# Reshaping a nanobody against a CARD domain-containing protein

An aspartate on a target helix meets two side chains of the starting nanobody, accepting a hydrogen bond from one and forming a salt bridge with the other. The target is a CARD domain-containing protein from placental mammals. All structures and binding effects here are computed, not measured.

Target sequence: TDKVLLEKRKLFIQAVNEGTINGLLDELLERKVLSREEMQIIIHQNPTDMKKARALIDSVVPKGHRACQICISYICDADAFLAEKIGLS

Starting nanobody: EVQLVESGGGVVQPGGSLRLSCAASGFTFSLALLYWYRQAAGIERELIASINVRGRQQYVDSVKGRFTISRDNSENTMYLQMNSLRAEDTGLYYCASRSTDEDGLPIGGKYWGQGTLVTVSS

The two are predicted to dock like this:
């Protein structure tokens, strides 16, 4: 949930790749966790993958347990190696 | 009771092939994330392949193009086709599973099989 995702923040930022960031942004938009405006801010105001990852996770965590569940579910489903590395699997 | 039973391990020459199977029971197989791990002597168990509930595959770089993971939800069985085997592929191969709910959230911990030994030697 939100506590679990917050605990993994540092490892997520360090380990995530561009493909998973983009897939996660698309999923969070589709599931209405992020607005199009929020997604545009994350993409355009954060020039590196590390900065995008930071902005993404810092946008999701305060939105509560459902938002964090969607994020965790996507990571475990779409990127097993990331999930393993950060202790979500 | 959750059970994962690996089979198909054995001794094979370099360049050879093996197909590993993982027969599963005691959980909803179609809602499980599935994994193959490998453990060589003196080394930590390593994730080498995974397959999600929709069949999307991932591989560690050292096995890409040589190994293929697959799942058969009608038979509750996962497979690992191993081609072009090398000496460094020698080790104990474990299947593992982690159940998800209908929203895709992982439930509980990972379940493990007992392992099947693969030996690649001349």
């Amino acid at each position: 949930t939100d506590k679990v995702l917050l605990e993994k923040r540092k490892l997520f930022i360090q380990a995530v790749n561009e493909g998973t960031i983009n897939g996660l942004l698309d999923e969070l938009l589709e599931r209405k966790v992020l607005s199009r405006e929020e997604m545009q801010i994350i993409i355009h105001q954060n020039p590196t993958d590390m900065k995008k990852a930071r902005a993404l996770i810092d946008s999701v965590v305060p939105k509560g347990h459902r938002a964090c569940q969607i994020c965790i579910s996507y990571i475990c489903d779409a990127d097993a190696f990331l999930a393993e590395k950060i202790g979500l699997s | 009771e959750v059970q994962l039973v690996e089979s198909g391990g054995g001794v094979v020459q370099p360049g050879g092939s093996l197909r590993l199977s993982c027969a599963a029971s005691g959980f909803t197989f179609s809602l499980a994330l599935l994994y193959w791990y490998r453990q060589a002597a003196g080394i930590e168990r390593e994730l080498i392949a995974s397959i999600n509930v929709r069949g999307r595959q991932q591989y560690v770089d050292s096995v890409k193009g040589r190994f293929t993971i697959s799942r058969d939800n009608s038979e509750n069985t996962m497979y690992l086709q191993m081609n072009s085997l090398r000496a460094e592929d020698t080790g104990l191969y474990y299947c593992a599973s982690r159940s998800t709910d209908e929203d895709g959230l992982p439930i509980g911990g990972k379940y493990w099989g007992q392992g099947t030994l693969v030996t690649v030697s001349s």

Numbering is sequential along each chain, without an antibody scheme, and residues are the binder's unless marked as the target's. Each round is compared with the running best, initially the starting nanobody.

## R to E at position 98, G to Y at position 104

What is the expected affinity change for the E98/Y104 variant? A large decrease.

In CDR3, R98 hydrogen-bonds to the backbone of target L88, and the G104 backbone to target S73. The variant has no reliable pose, so contacts cannot show which substitution is responsible.

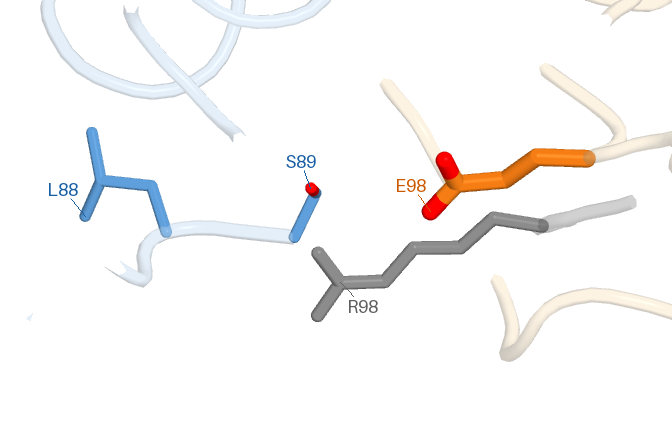
R to E at position 98 near target L88 and S89, with the old side chain gray, the new orange and target residues blue. Throughout, dashed lines are the polar contacts of just the one model drawn; the discussion ignores those that don't recur across predictions.

## T to L at position 100, L to V at position 105

Should we expect L100 and V105 to change binding? No, it stays about the same.

Neither residue at position 100 steadily touches the target. The shorter V105 keeps target Q69 but loses target I72, apparently a dispensable contact. Neither substitution is kept.

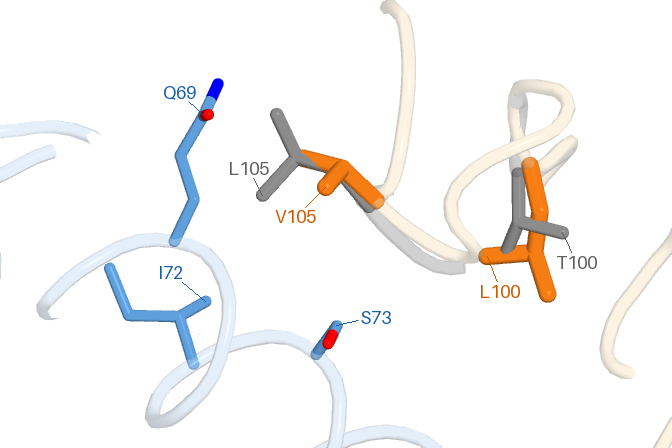
L to V at position 105 and T to L at position 100, with target Q69, I72 and S73.

## Y to W at position 59, G to T at position 104

Would W59 and T104 hurt the binder's grip? No, predicted binding holds steady.

Either ring at CDR2 position 59 only grazes target F81. T104 loses the backbone bond to target S73, perhaps offset by new packing elsewhere. The running best stands.

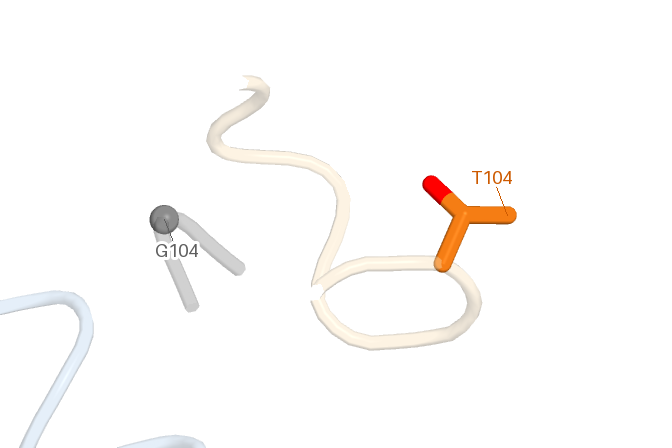
G to T at position 104, with the old binder laid onto the new pose.

## Y to L at position 59, G to N at position 104

How is affinity expected to change with L59 and N104? Hardly at all.

L59 still only brushes target F81, and N104 preserves the bond to target S73, which uses the backbone. The running best is unchanged.

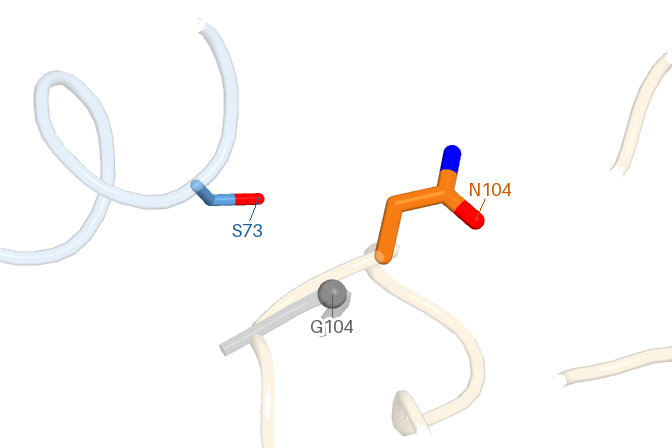
G to N at position 104, beside target S73.

## L to E at position 33, L to H at position 105

Should E33 and H105 leave binding intact? No, it is predicted to become far worse.

In CDR1, L33 rests against target C76. Glutamate instead puts negative charge beside target D77, making repulsion a likely cause, although H105 also loses target I72.

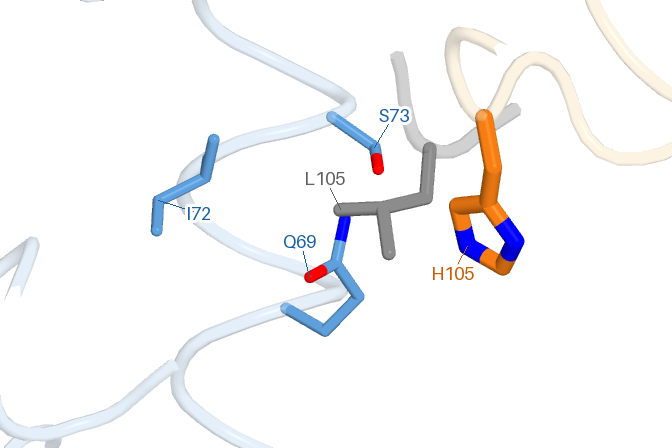
L to H at position 105, with target Q69, I72 and S73.

## Q to L at position 58, G to N at position 104

Would L58 and N104 loosen the binder's hold? Yes, modelled binding weakens greatly.

In CDR2, Q58 lies against target D79 and F81 and hydrogen-bonds to the backbone of target A80. Leucine keeps the packing but cannot make that bond. Since N104 is tolerated in an earlier round, the lost bond is the likelier cause.

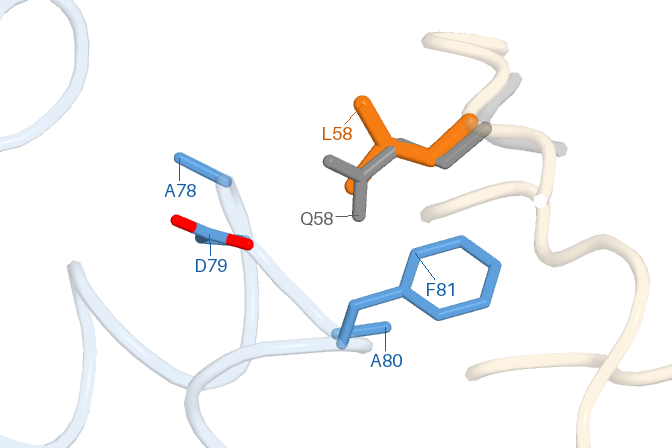
Q to L at position 58, with target A78, D79, A80 and F81.

## R to S at position 54, R to E at position 98

What affinity change is expected with S54 and E98? A steep drop.

No dependable pose emerges. Serine cannot replace the salt bridge from R54 to target D77, and both substitutions make the binder more negative, plausibly a poor match for this acidic site.

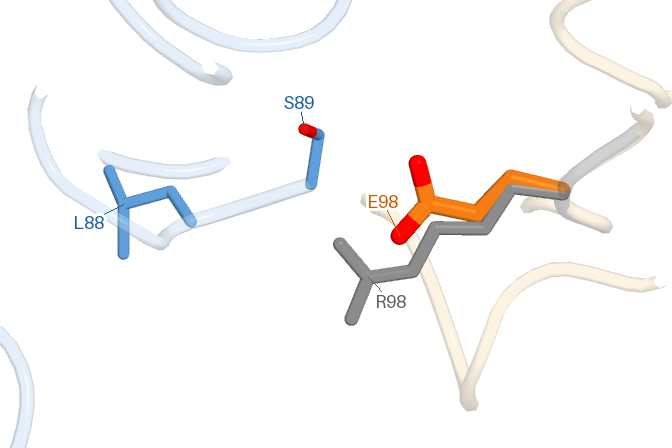
R to E at position 98 near target L88 and S89, with the variant laid onto the earlier pose.

## N to Q at position 52, G to S at position 104

Should we expect Q52 and S104 to change binding? Yes, for the worse.

In CDR2, N52 hydrogen-bonds to both side chain and backbone of target D77. The longer glutamine bonds only to backbone, at target D77 and A78. The pose shifts, R54 loses its salt bridge, and S104 loses the bond to target S73, so the cost may be shared.

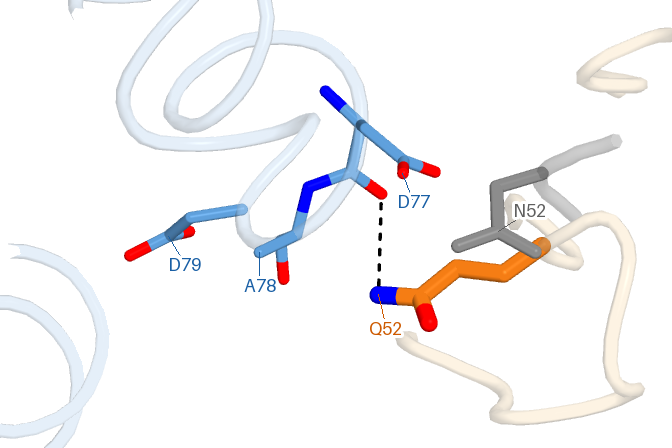
N to Q at position 52, with target D77, A78 and D79.

## L to I at position 105, K to E at position 110

Would I105 and E110 hurt the grip? Yes, predicted binding weakens.

Reversing the charge of K110 in CDR3 removes its salt bridge to target E84. I105 loses target I72, but the valine variant tolerates that loss, which points toward the salt bridge.

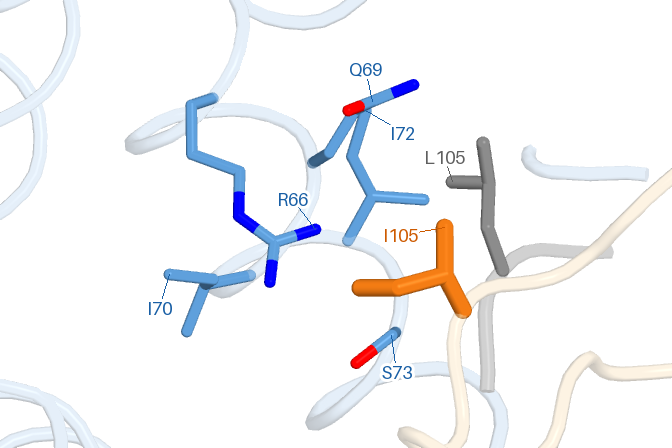
L to I at position 105, with target Q69, I70 and I72.

## L to V at position 33, N to R at position 52

What happens to expected affinity with V33 and R52? It falls sharply.

Valine shortens the side chain touching target C76, while bulky arginine replaces the compact partner of target D77. The variant cannot be placed confidently, leaving the cause unresolved.

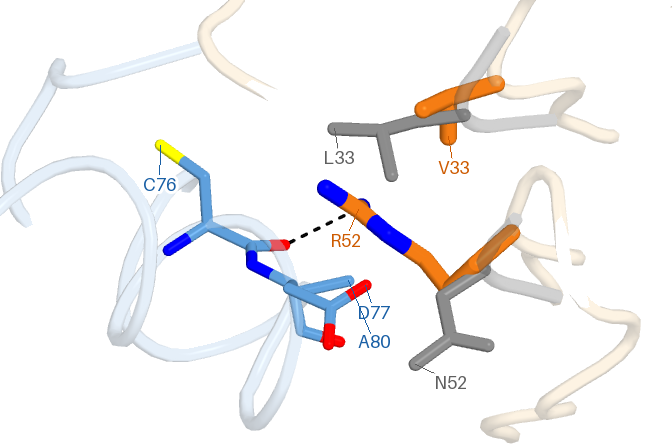
N to R at position 52 and L to V at position 33, with target C76, D77 and A80.

## Q to Y at position 58, L to Y at position 105

Should Y58 and Y105 leave binding intact? No, the prediction is far worse.

Large rings replace the amide bonded to target A80 and the leucine against target Q69 and I72. Crowding is conceivable, but there is no trustworthy pose to confirm it.

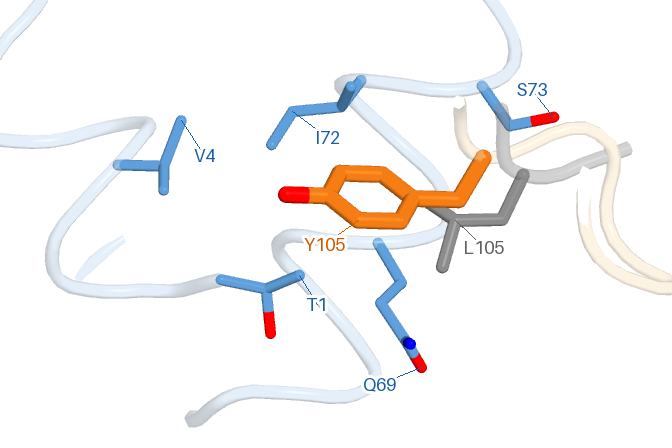
L to Y at position 105, with target T1, Q69 and I72.

## N to R at position 52, L to Y at position 105

Would R52 and Y105 weaken the hold? Yes, computed binding declines.

Despite its complementary charge, R52 bonds only to the backbone of target D77. Y105 adds contact with target T1 and a backbone bond to target S73, apparently too little to compensate. The starting nanobody remains the running best.

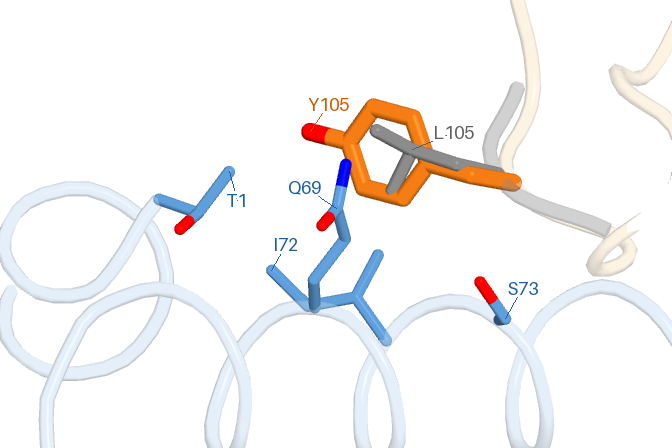
L to Y at position 105, with target T1, Q69, I72 and S73.

## R to K at position 98, G to T at position 104

What is the expected affinity change with K98 and T104? An increase, giving a new running best.

K98 stays positive but trades the bond to target L88 for packing against target C76, while T104 merely skims target Q69. E102 gains a salt bridge to target R31, and N52 loses its bond to the side chain of target D77. These mixed changes single out no cause.

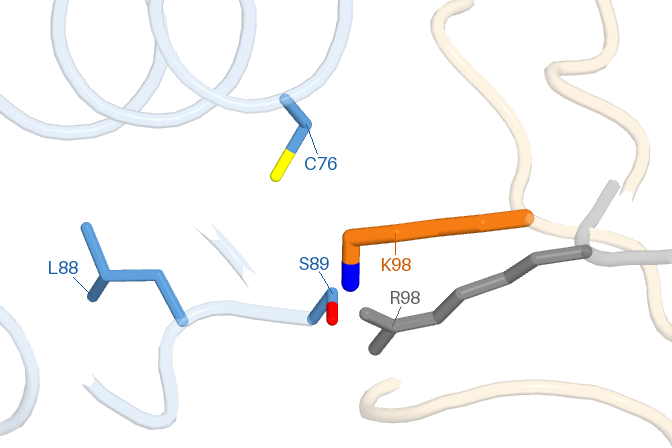
R to K at position 98, with target C76, L88 and S89.

## L to V at position 33, K to A at position 110

Should we expect V33 and A110 to alter binding? Yes, unfavorably.

V33 no longer reaches target C76, and alanine gives up the salt bridge to target E84 and the hydrogen bond to target S89. Either shortening could matter, and neither is kept.

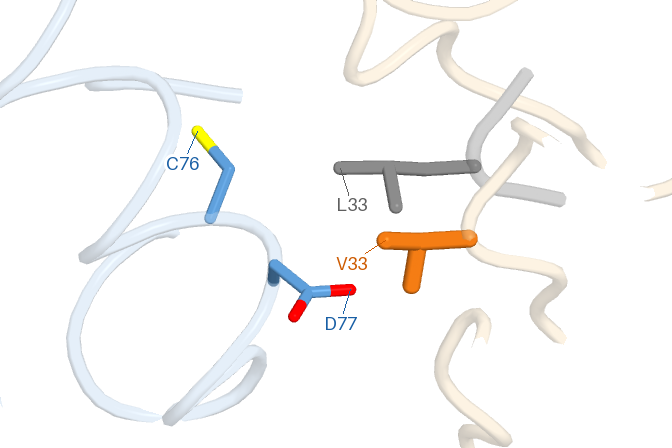
L to V at position 33, with target C76 and D77.

## T to G at position 104, L to N at position 105

Would G104 and N105 hurt the grip? No, they are predicted to improve it, and both carry forward.

L105 by now scarcely reaches target Q69, whereas N105 rests against it and hydrogen-bonds to target S73. N52 also regains its bond to the side chain of target D77. Restoring flexible glycine may help the loop settle.

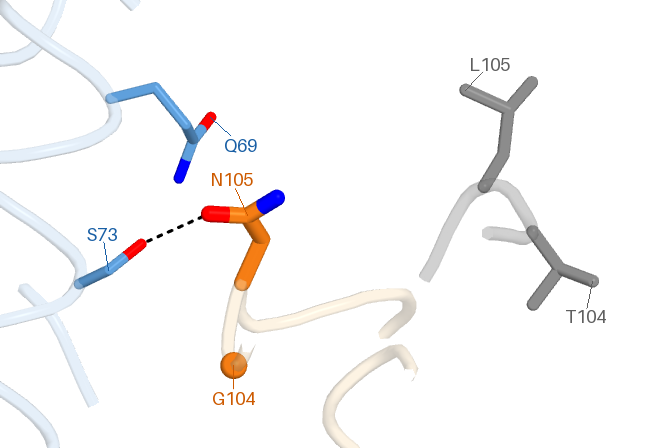
L to N at position 105 and T to G at position 104 near target Q69 and S73, with the old binder laid onto the new pose.

## Y to I at position 59, N to H at position 105

What affinity change is expected with I59 and H105? None to speak of.

Position 59 stays at the fringe of target F81. H105 keeps target Q69 but loses the bond to target S73, suggesting that bond is not essential. The running best stands.

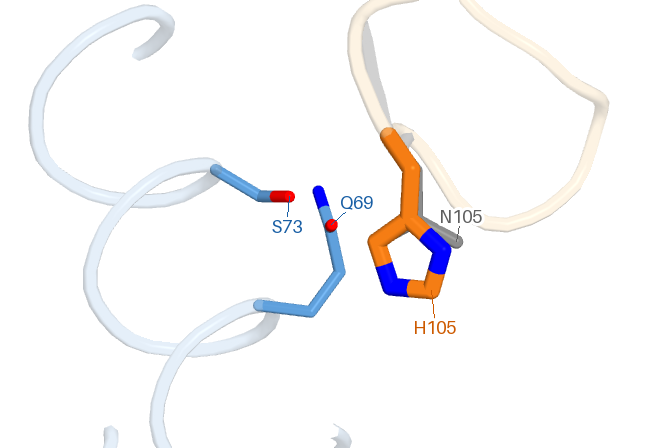
N to H at position 105, with target Q69 and S73.

## N to L at position 105, P to L at position 106

Should we expect L105 and L106 to change binding? Yes, for the better, and both are kept.

L105 exchanges the bond to target S73 for packing across target Q69 and I70. Like proline, L106 touches target S73 and C76, but it adds target I72 and backbone bonds to target Q69 and S73. Leucine supplies a backbone NH that proline lacks, along with longer hydrophobic reach, and both may help.

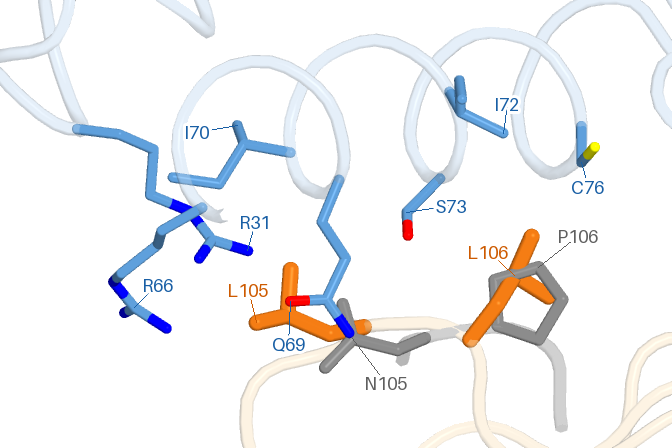
P to L at position 106 and N to L at position 105, with target Q69, I70, I72, S73 and C76.

## Q to V at position 58, G to Y at position 104

Would V58 and Y104 loosen the hold? Yes, predicted binding is far weaker.

Valine retains target F81 but loses glutamine's bonds to the backbone of target A78 and A80, echoing the leucine result. Y104 finds no steady partner and may also contribute, as neighboring CDR3 contacts disappear.

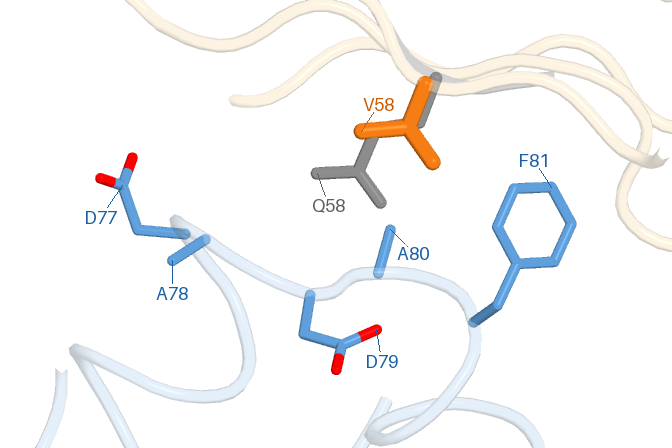
Q to V at position 58, with target A78, D79, A80 and F81.

## What this target wants from a binder

The overall best design: EVQLVESGGGVVQPGGSLRLSCAASGFTFSLALLYWYRQAAGIERELIASINVRGRQQYVDSVKGRFTISRDNSENTMYLQMNSLRAEDTGLYYCASKSTDEDGLLIGGKYWGQGTLVTVSS

It is predicted to bind far better than the start, with a confidently modelled interface. Positions 104 and 105 have reverted, leaving only R to K at position 98 and P to L at position 106.

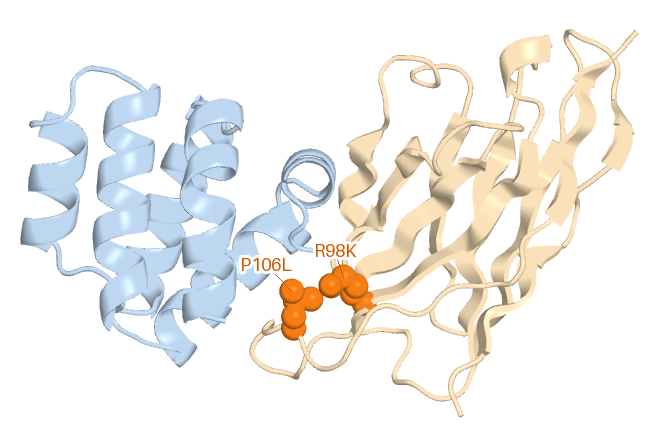
The final complex, with the target pale blue, the binder pale orange and side chains that differ from the start as orange spheres.

The predictions favor polar partners for the target's acidic stretch: N52 and R54 at target D77, Q58 at the backbone of target A78 and A80, and K110 at target E84. Framework Y37 also bonds to target E84, while L47 and V60 cover target F81, though these three are never varied.

Around target I72 and C76, they favor hydrophobic packing from L106, joined by L33 at the cysteine, and they favor lysine at position 98. Positions 59, 100 and 105 appear more forgiving, and position 104 accepts glycine, threonine or asparagine.

Because substitutions come in pairs, individual preferences remain inferences. With that caution, the predictions favor avoiding glutamate at positions 33, 98 and 110, longer side chains at 52, tyrosine at 104, and loss of the hydrogen-bonding amide at 58.